Interviewer: The target is a cobalamin-binding protein from Bacillota, possibly just one domain of it: MRDELLKSFVDMDEQEAVRIARELIETDGGAAAVLDTCKEAMEEVGRLFEAGEYFLSELIAAGDMFNQIMEFTLPKLQGGEVASIGTMVLGTVLGDVHNIGKDIFKVMAEASGINVIDIGIDLPHEKFVEAIKEHKPELVGMSCLITLGVDSMKRTIEVIREAGLRDDIKIIIGGGRVSQAVMEHVGADAWADDAARGVRLSKELLGKE

The starting design is a 74-residue minibinder: RRRIVERFLRSFRRFFREFKEEAEEILEEFREARRSGGDDDGDDDIYEYFAAFVKDFLKQLINFIDALIELAKQ

This is the structural model for those sequences.
Amino acid sequence: MRDELLKSFVDMDEQEAVRIARELIETDGGAAAVLDTCKEAMEEVGRLFEAGEYFLSELIAAGDMFNQIMEFTLPKLQGGEVASIGTMVLGTVLGDVHNIGKDIFKVMAEASGINVIDIGIDLPHEKFVEAIKEHKPELVGMSCLITLGVDSMKRTIEVIREAGLRDDIKIIIGGGRVSQAVMEHVGADAWADDAARGVRLSKELLGKE
Amino acid sequence: RRRIVERFLRSFRRFFREFKEEAEEILEEFREARRSGGDDDGDDDIYEYFAAFVKDFLKQLINFIDALIELAKQ
């Protein structure tokens, strides 16, 4: 069934892809099999787009098929209890209004037991200080997608230090502009350029694995 | 627990809607450039922007699926 789902998805045979996914989801481990197969399909669709064999219409169709399949796949992913392991204040620094990566990270962190207090986007430095005082988190997450966001992160961390709060928290930075050098420059404790790494490092900073 | 799944669905729907809206805007710019004579460097810039936009979309979608796979392991 996985090979048939992969082929029908990549070939944009929506009816067949949805039919097979509905059958596969009812088997043992079917939710994982559907997700693994959709990942393989999207990677192949991406390859075909880069090769010039597929175009925008195929990408839209693929996303629509994935969305349809997720509507009945995601309810099957009901997990057990998720115990709280700590609290994170999370925000995007001044000058950065784009945020899809933060949403992905937030969901993964919450699934791992991190209580995420999302204070928003395009934040002045003082909003982080206010949130730290109010919520007393173990972690602060900052993200930026643009070059000007690096200076804003540095200033925000300076303002946190000036308020006497720096030693009470661990700071992780994220986004497309972060690196080891940026982490050292702004004075953060960790950096991540993808959501899964960000959650793993957050758990390590909390003393969890 | 169901709230985490509902947030995932809501985030994906927003992400995909934004992709479709931006893709339609890019396509309209492409059609307009073609109507205006269609032989300038603007066409090449639109293609490069579109390719980068699609690569970013595919990367973000794969990250969504990886997150779902990790959730499925719990």
């Amino acid at each position: 069934m996985r090979d048939e789902l992969l082929k029908s998805f990549v070939d944009m045979d929506e009816q067949e892809a949805v039919r097979i996914a509905r059958e596969l989801i009812e088997t043992d481990g079917g939710a994982a099999a559907v997700l693994d197969t959709c990942k393989e399909a999207m990677e192949e669709v991406g390859r075909l787009f880069e090769a010039g064999e597929y175009f925008l219409s195929e990408l839209i169709a693929a996303g629509d098929m994935f969305n349809q399949i997720m509507e009945f796949t995601l309810p099957k992913l009901q997990g057990g209890e998720v115990a709280s392991i700590g609290t994170m204040v999370l925000g995007t620094v001044l000058g950065d209004v784009h945020n899809i990566g933060k949403d992905i990270f937030k969901v993964m962190a919450e699934a791992s037991g991190i209580n995420v207090i999302d204070i928003g986007i395009d934040l002045p430095h003082e909003k982080f200080v206010e949130a730290i005082k109010e919520h007393k988190p173990e972690l602060v997450g900052m993200s930026c997608l643009i070059t000007l966001g690096v200076d804003s992160m540095k200033r925000t961390i300076e303002v946190i230090r000036e308020a006497g709060l720096r030693d009470d928290i661990k700071i992780i930075i994220g986004g497309g502009r972060v690196s080891q050098a940026v982490m050292e420059h702004v004075g953060a404790d960790a950096w991540a350029d993808d959501a899964a790494r960000g959650v793993r490092l957050s758990k390590e900073l909390l003393g969890k694995e | 627990r169901r709230r985490i799944v509902e947030r995932f669905l809501r985030s994906f729907r927003r992400f995909f809607r934004e992709f479709k809206e931006e893709a339609e805007e890019i396509l309209e710019e492409f059609r307009e450039a073609r109507r205006s004579g269609g032989d300038d460097d603007g066409d090449d810039d639109i293609y490069e922007y579109f390719a980068a936009f699609v690569k970013d979309f595919l990367k973000q979608l794969i990250n969504f699926i990886d997150a779902l796979i990790e959730l499925a392991k719990q």

Where does it sit?

Designer: Two binder helices lie across a largely helical surface, covering the target's Met42, Phe49, Leu56, Phe66, Leu74, Ile100 and Val107, with charged residues around them. All structures here are predictions, and effects on binding are computed from them rather than measured.

Interviewer: Each candidate is compared with the template, the best design so far. Take F8Y/K55L/F64D. The binder's Phe8 rests on target Val107, Lys55 grazes target Glu50, and Phe64 lies against target Ile100 and Ile104.

Designer: It ranks far worse, with no reliable pose. Burying a charged aspartate against isoleucines is a plausible cause, though the edits can't be separated.

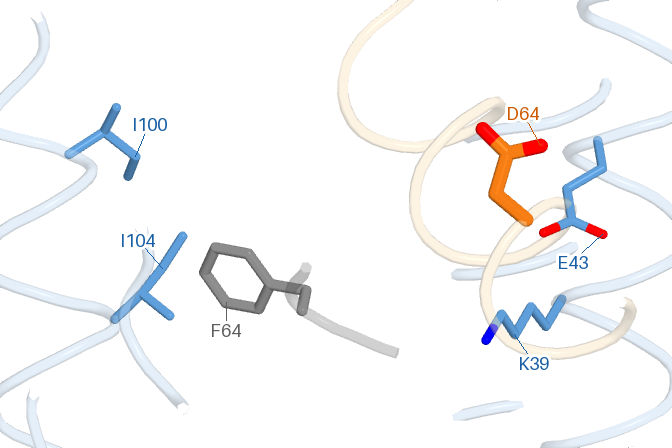
F64D laid onto the earlier design's pose near target Ile100 and Ile104, with the old side chain gray, the new one orange and target residues blue. Only one of the repeated predictions is pictured each time, with dashes for its possible hydrogen bonds; the description keeps to bonds found in a majority of the models.

Interviewer: What about L71K? Leu71, on the binder's second helix, only brushes target Ala111.

Designer: The predicted effect is negative. The placement becomes uncertain, and that faint original contact explains little.

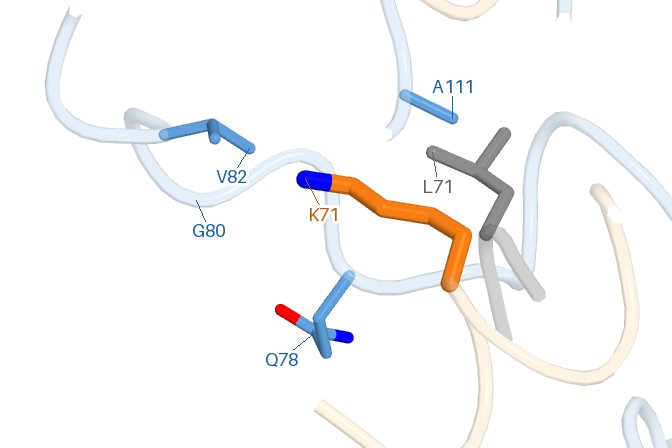
L71K with target Gln78, Gly80, Val82 and Ala111.

Interviewer: F16P changes a first-helix ring that covers target Ile60, Gly63 and Asp64.

Designer: It is predicted to bind worse, and no dependable pose emerges. Proline lacks the backbone hydrogen a helix needs, so it probably distorts this one.

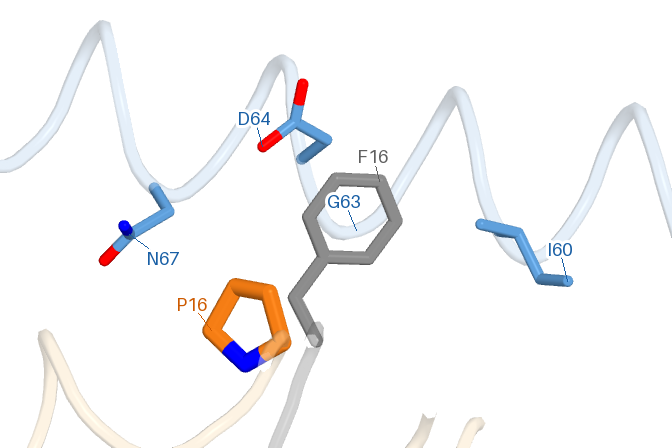
F16P with target Ile60, Gly63, Asp64 and Asn67.

Interviewer: And S11D/A23V/L58F? The binder's Ser11 skims target Ile100 and Asp103, Ala23 meets target Leu56, and Leu58 sits over target Gly46.

Designer: That ranks worse, again without a trustworthy pose. The new aspartate might repel target Asp103, or the larger side chains might crowd the interface.

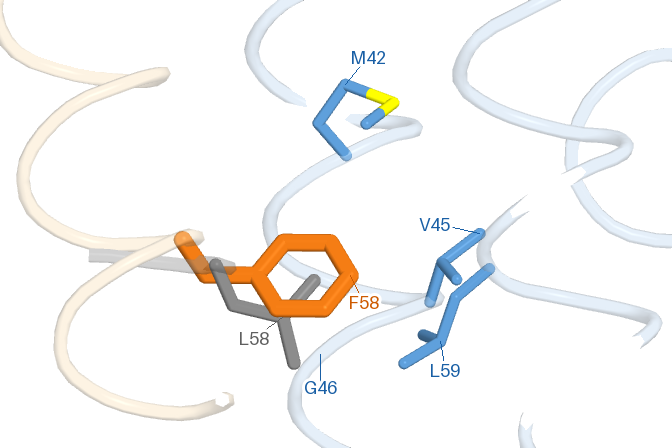
L58F with target Met42, Val45, Gly46 and Leu59.

Interviewer: R7E reverses the charge of a binder arginine that forms a salt bridge with target Glu110.

Designer: Predicted affinity hardly moves. Glu7 now sits near that like charge, and binder Phe64 loses target Ile100. The bridge seems to contribute little.

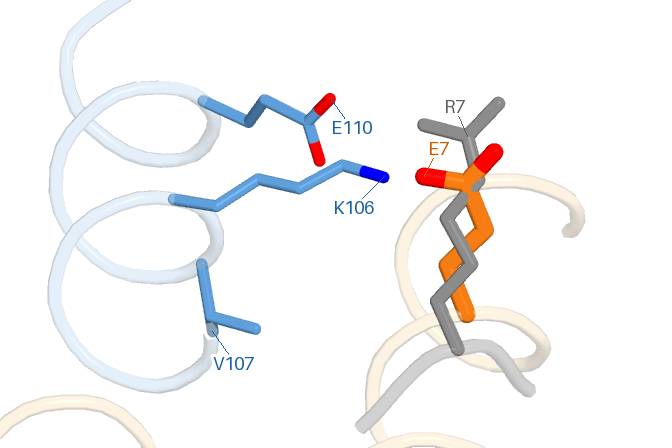
R7E with target Lys106, Val107 and Glu110.

Interviewer: How does K20M/A67M/I69H fare? The binder's Lys20 touches target Ile60 and pairs with Asp64, Ala67 meets target Met108, and Ile69 contacts target Leu35 and Lys39.

Designer: It ranks far worse, and its pose is unreliable. Losing a charge pair, enlarging a small contact residue or putting polar histidine against leucine could each contribute.

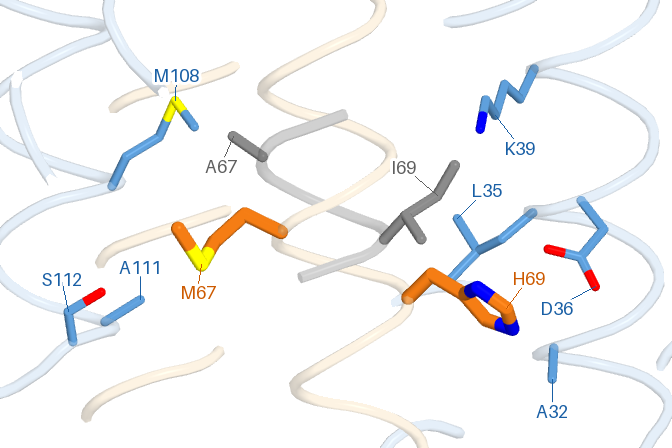
I69H and A67M with target Leu35, Lys39 and Met108.

Interviewer: R13K swaps one positive residue for another, where the binder bridges to target Glu71.

Designer: This is predicted to bind better and becomes the template. Lys13 keeps the same bridge, so the contacts don't account for the gain.

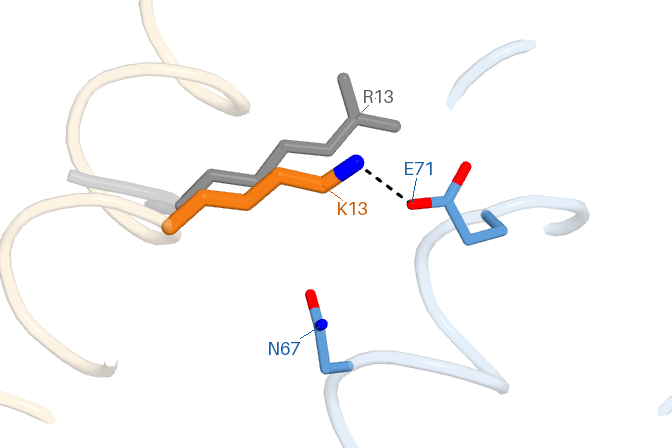
R13K with target Asn67 and Glu71.

Interviewer: L9G removes a first-helix side chain that rests on target Met70 and Leu74.

Designer: Predicted affinity rises, and the edit is kept. Gly9 scarcely reaches target Leu74, but binder Val5 gains target Leu77 and Gln78. Glycine usually destabilizes helices, yet here the freed space may let this end settle against the target.

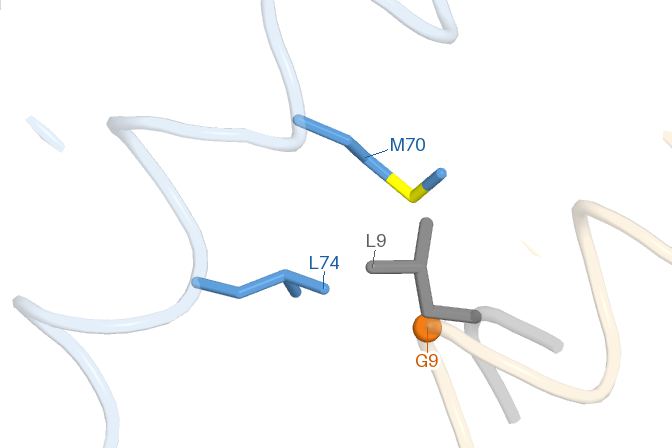
L9G with target Met70 and Leu74.

Interviewer: Now D66S/L71M, on the second helix. Asp66 pairs with target Lys39, and Leu71 now leans on target Ala111.

Designer: Together they are predicted to be harmless, without improving on the template. Ser66 only grazes target Lys39, and Met71 skims target Gln78 and Ala111. Binder Lys13 gains target Asn67 while Val5 loses target Leu77. This salt bridge also looks dispensable.

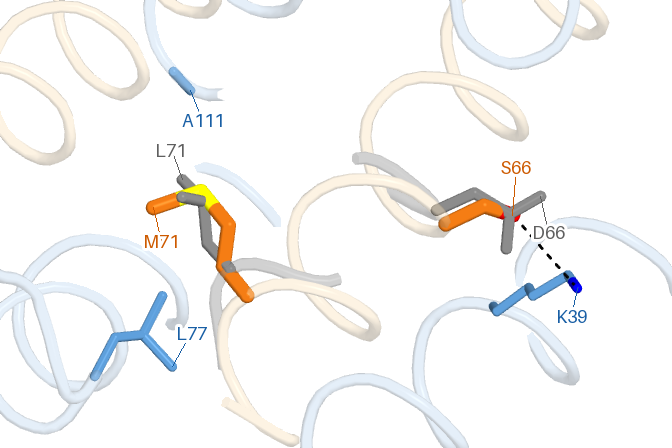
L71M and D66S with target Lys39, Leu77 and Ala111.

Interviewer: In R14H/A23W, the binder's Arg14 starts out paired with target Asp103, and Ala23 against target Leu56.

Designer: The predicted effect is strongly negative. His14 hardly reaches the aspartate. Trp23 adds target Phe49, but binder Phe16 loses target Ile60 and Asp64, and Val5 loses target Gln78. The large ring may wedge the helix away, though the broken bridge could matter too.

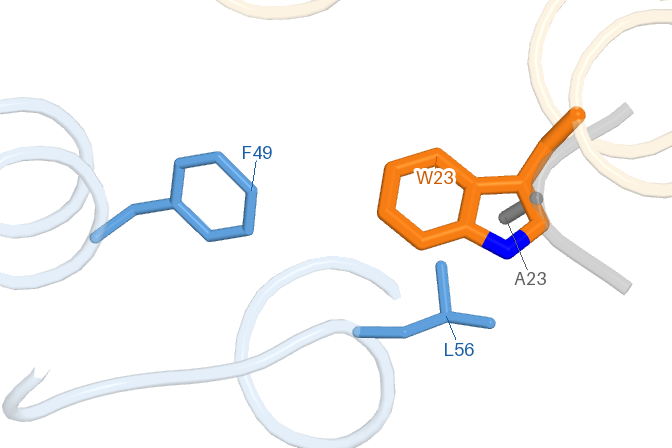
A23W with target Phe49 and Leu56.

Interviewer: Consider I62Y/L68A/A72E. The binder's Ile62 touches target Lys39, Leu68 nestles among target Leu35, Met70, Leu74 and Leu77, and Ala72 meets target Ala31 and Ala32.

Designer: Predicted affinity falls sharply. Tyr62 shifts to target Met42 and Glu43, Ala68 keeps only target Leu35, and Glu72 presses a charge against target Leu35 and Leu77. Binder Phe12 and Phe64 also lose target Met70. A new bridge from binder Lys59 to target Asp194 apparently can't offset the poorer hydrophobic packing.

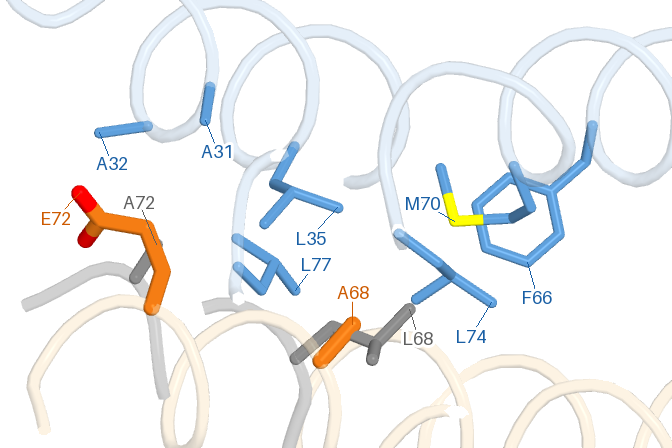
A72E and L68A with target Ala31, Ala32, Leu35, Met70, Leu74 and Leu77.

Interviewer: K13Q takes away the binder charge that pairs with target Glu71.

Designer: It ranks about level, so lysine stays. Gln13 only brushes target Asn67, and binder Leu71 loses target Ala111. Since glutamine does about as well, lysine's advantage over arginine probably isn't about the bridge.

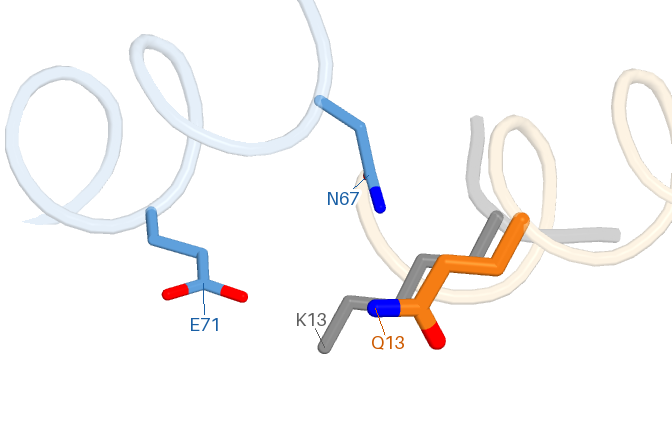
K13Q with target Asn67 and Glu71.

Interviewer: What happens with I4M/F50L? The binder's Ile4 lies against target Glu110, and Phe50 against target Phe49 and Leu56.

Designer: The pair is predicted to be helpful and enters the template. Met4 adds target Val107, and Leu50 adds target Phe55 while keeping the old partners. Some contacts go, including binder Arg7's salt bridge. More flexible side chains may fit these hydrophobic patches better, but neither edit can claim the gain alone.

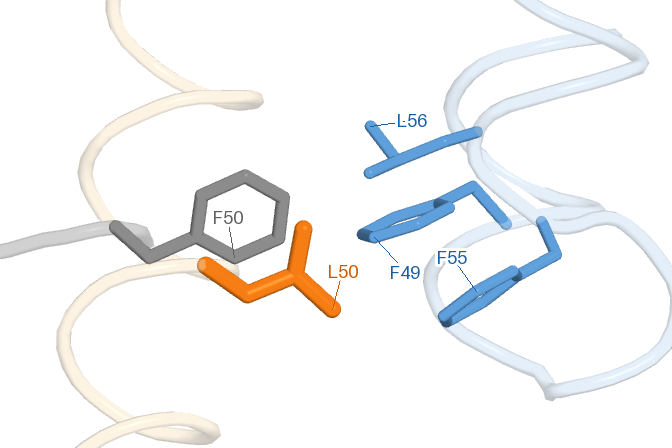
F50L with target Phe49, Phe55 and Leu56.

Interviewer: Then V5Y/E18W/F64L. The binder's Val5 contacts target Leu74 and Gln78, Glu18 hydrogen-bonds to target His98, and Phe64 now touches target Phe66, Met70 and Ile100.

Designer: This ranks better and is carried forward. Tyr5 lies on target Leu77 and hydrogen-bonds to the loop backbone at Gln78 and Gly80. Trp18 covers target Ile100, and Leu64 moves to target Met108. Tyrosine plausibly suits a leucine beside exposed backbone, but the whole pose shifts, so the credit belongs to the set.

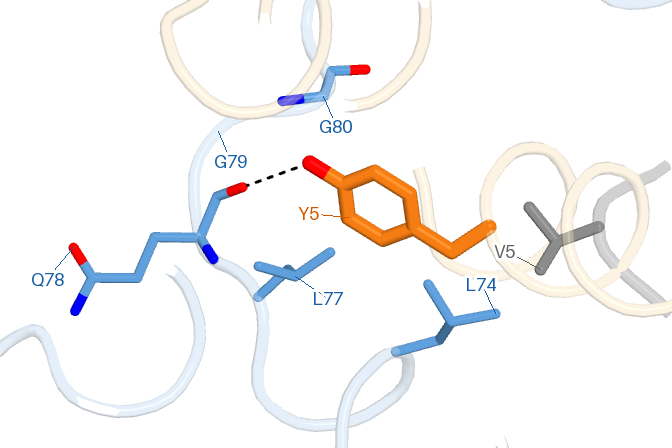
V5Y with target Leu74, Leu77, Gln78, Gly79 and Gly80.

Interviewer: L61F puts a ring where the binder's leucine meets target Met42.

Designer: The predicted effect is neutral, and the template stands. Phe61 reaches target Phe66 as well, while binder Phe16 trades target Met42 and Phe66 for Ile60 and Asp64. The rings seem to compete for one patch.

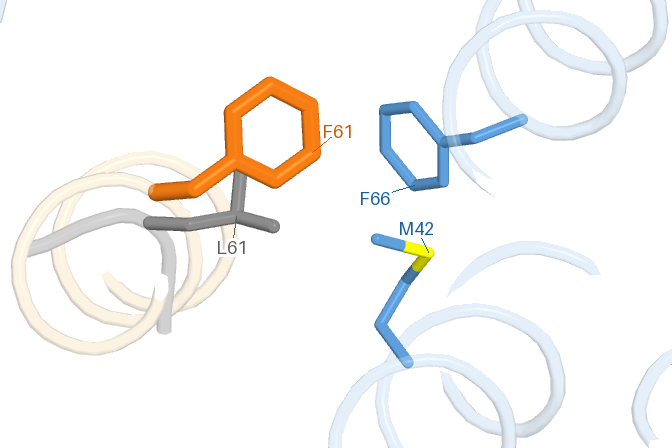
L61F with target Met42 and Phe66.

Interviewer: And F16N? In the template, binder Phe16 covers target Met42, Gly63 and Phe66.

Designer: It is predicted to bind about as well, and isn't adopted. Asn16 touches target Gly63 and Asn67 and hydrogen-bonds to Asp64, while binder Phe12 gains target Met70. These contacts may make up for the ring, which suggests proline's trouble came from the backbone.

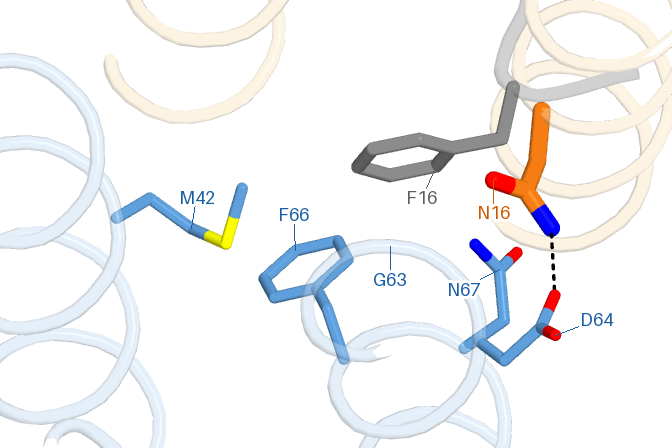
F16N with target Met42, Gly63, Asp64, Phe66 and Asn67.

Interviewer: I62L moves a branch on the binder side chain lying against target Lys39 and Glu43.

Designer: The ranking is essentially unchanged, so isoleucine stays. Leu62 keeps both contacts, probably because either shape can rest on the carbon stretches of those charged side chains.

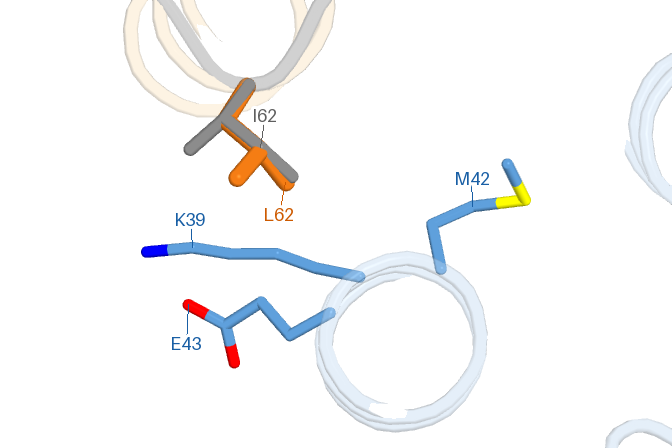
I62L with target Lys39, Met42 and Glu43.

Interviewer: Which design comes out best overall?

Designer: The one carrying I4M/V5Y/L9G/R13K/E18W/F50L/F64L. It ranks far better than the start, with a confidently predicted interface: RRRMYERFGRSFKRFFRWFKEEAEEILEEFREARRSGGDDDGDDDIYEYLAAFVKDFLKQLINLIDALIELAKQ

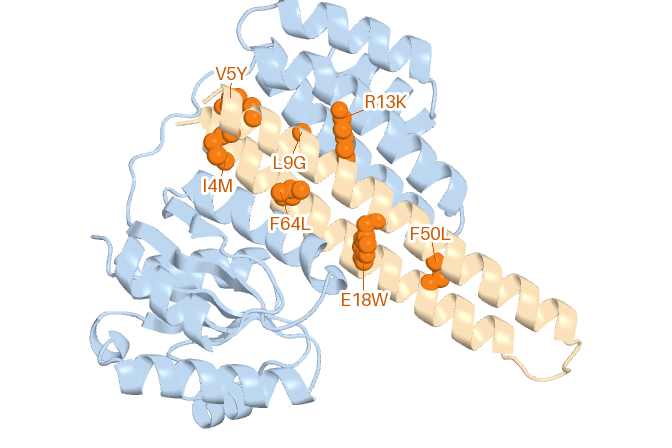
The final complex, with the target pale blue, the binder pale orange and side chains that differ from the start as orange spheres.

Interviewer: So what does this target want from a binder?

Designer: The predictions favor two helices with a broad hydrophobic face. On the first, the binder's Phe8, Phe12, Phe15 and Trp18 cover target Val107, Phe66, Ile104 and Ile100. On the second, aliphatic residues at 50, 54, 61, 64, 65 and 68 span the surface from target Leu56 to Leu35 and Leu77. Glycine is preferred to leucine at binder position 9, and lysine to arginine at 13. Met4 and a Tyr5 that reaches the target's loop backbone are favored as parts of grouped edits.

There is latitude elsewhere: binder position 16 accepts asparagine, 61 phenylalanine and 62 leucine, and the salt bridges from 7, 13 and 66 each appear optional. The predictions argue against proline at 16 and lysine at 71. Less certainly, since these edits come in groups, they discourage acidic residues at 64 or 72, extra bulk at 23, and trimming Leu68.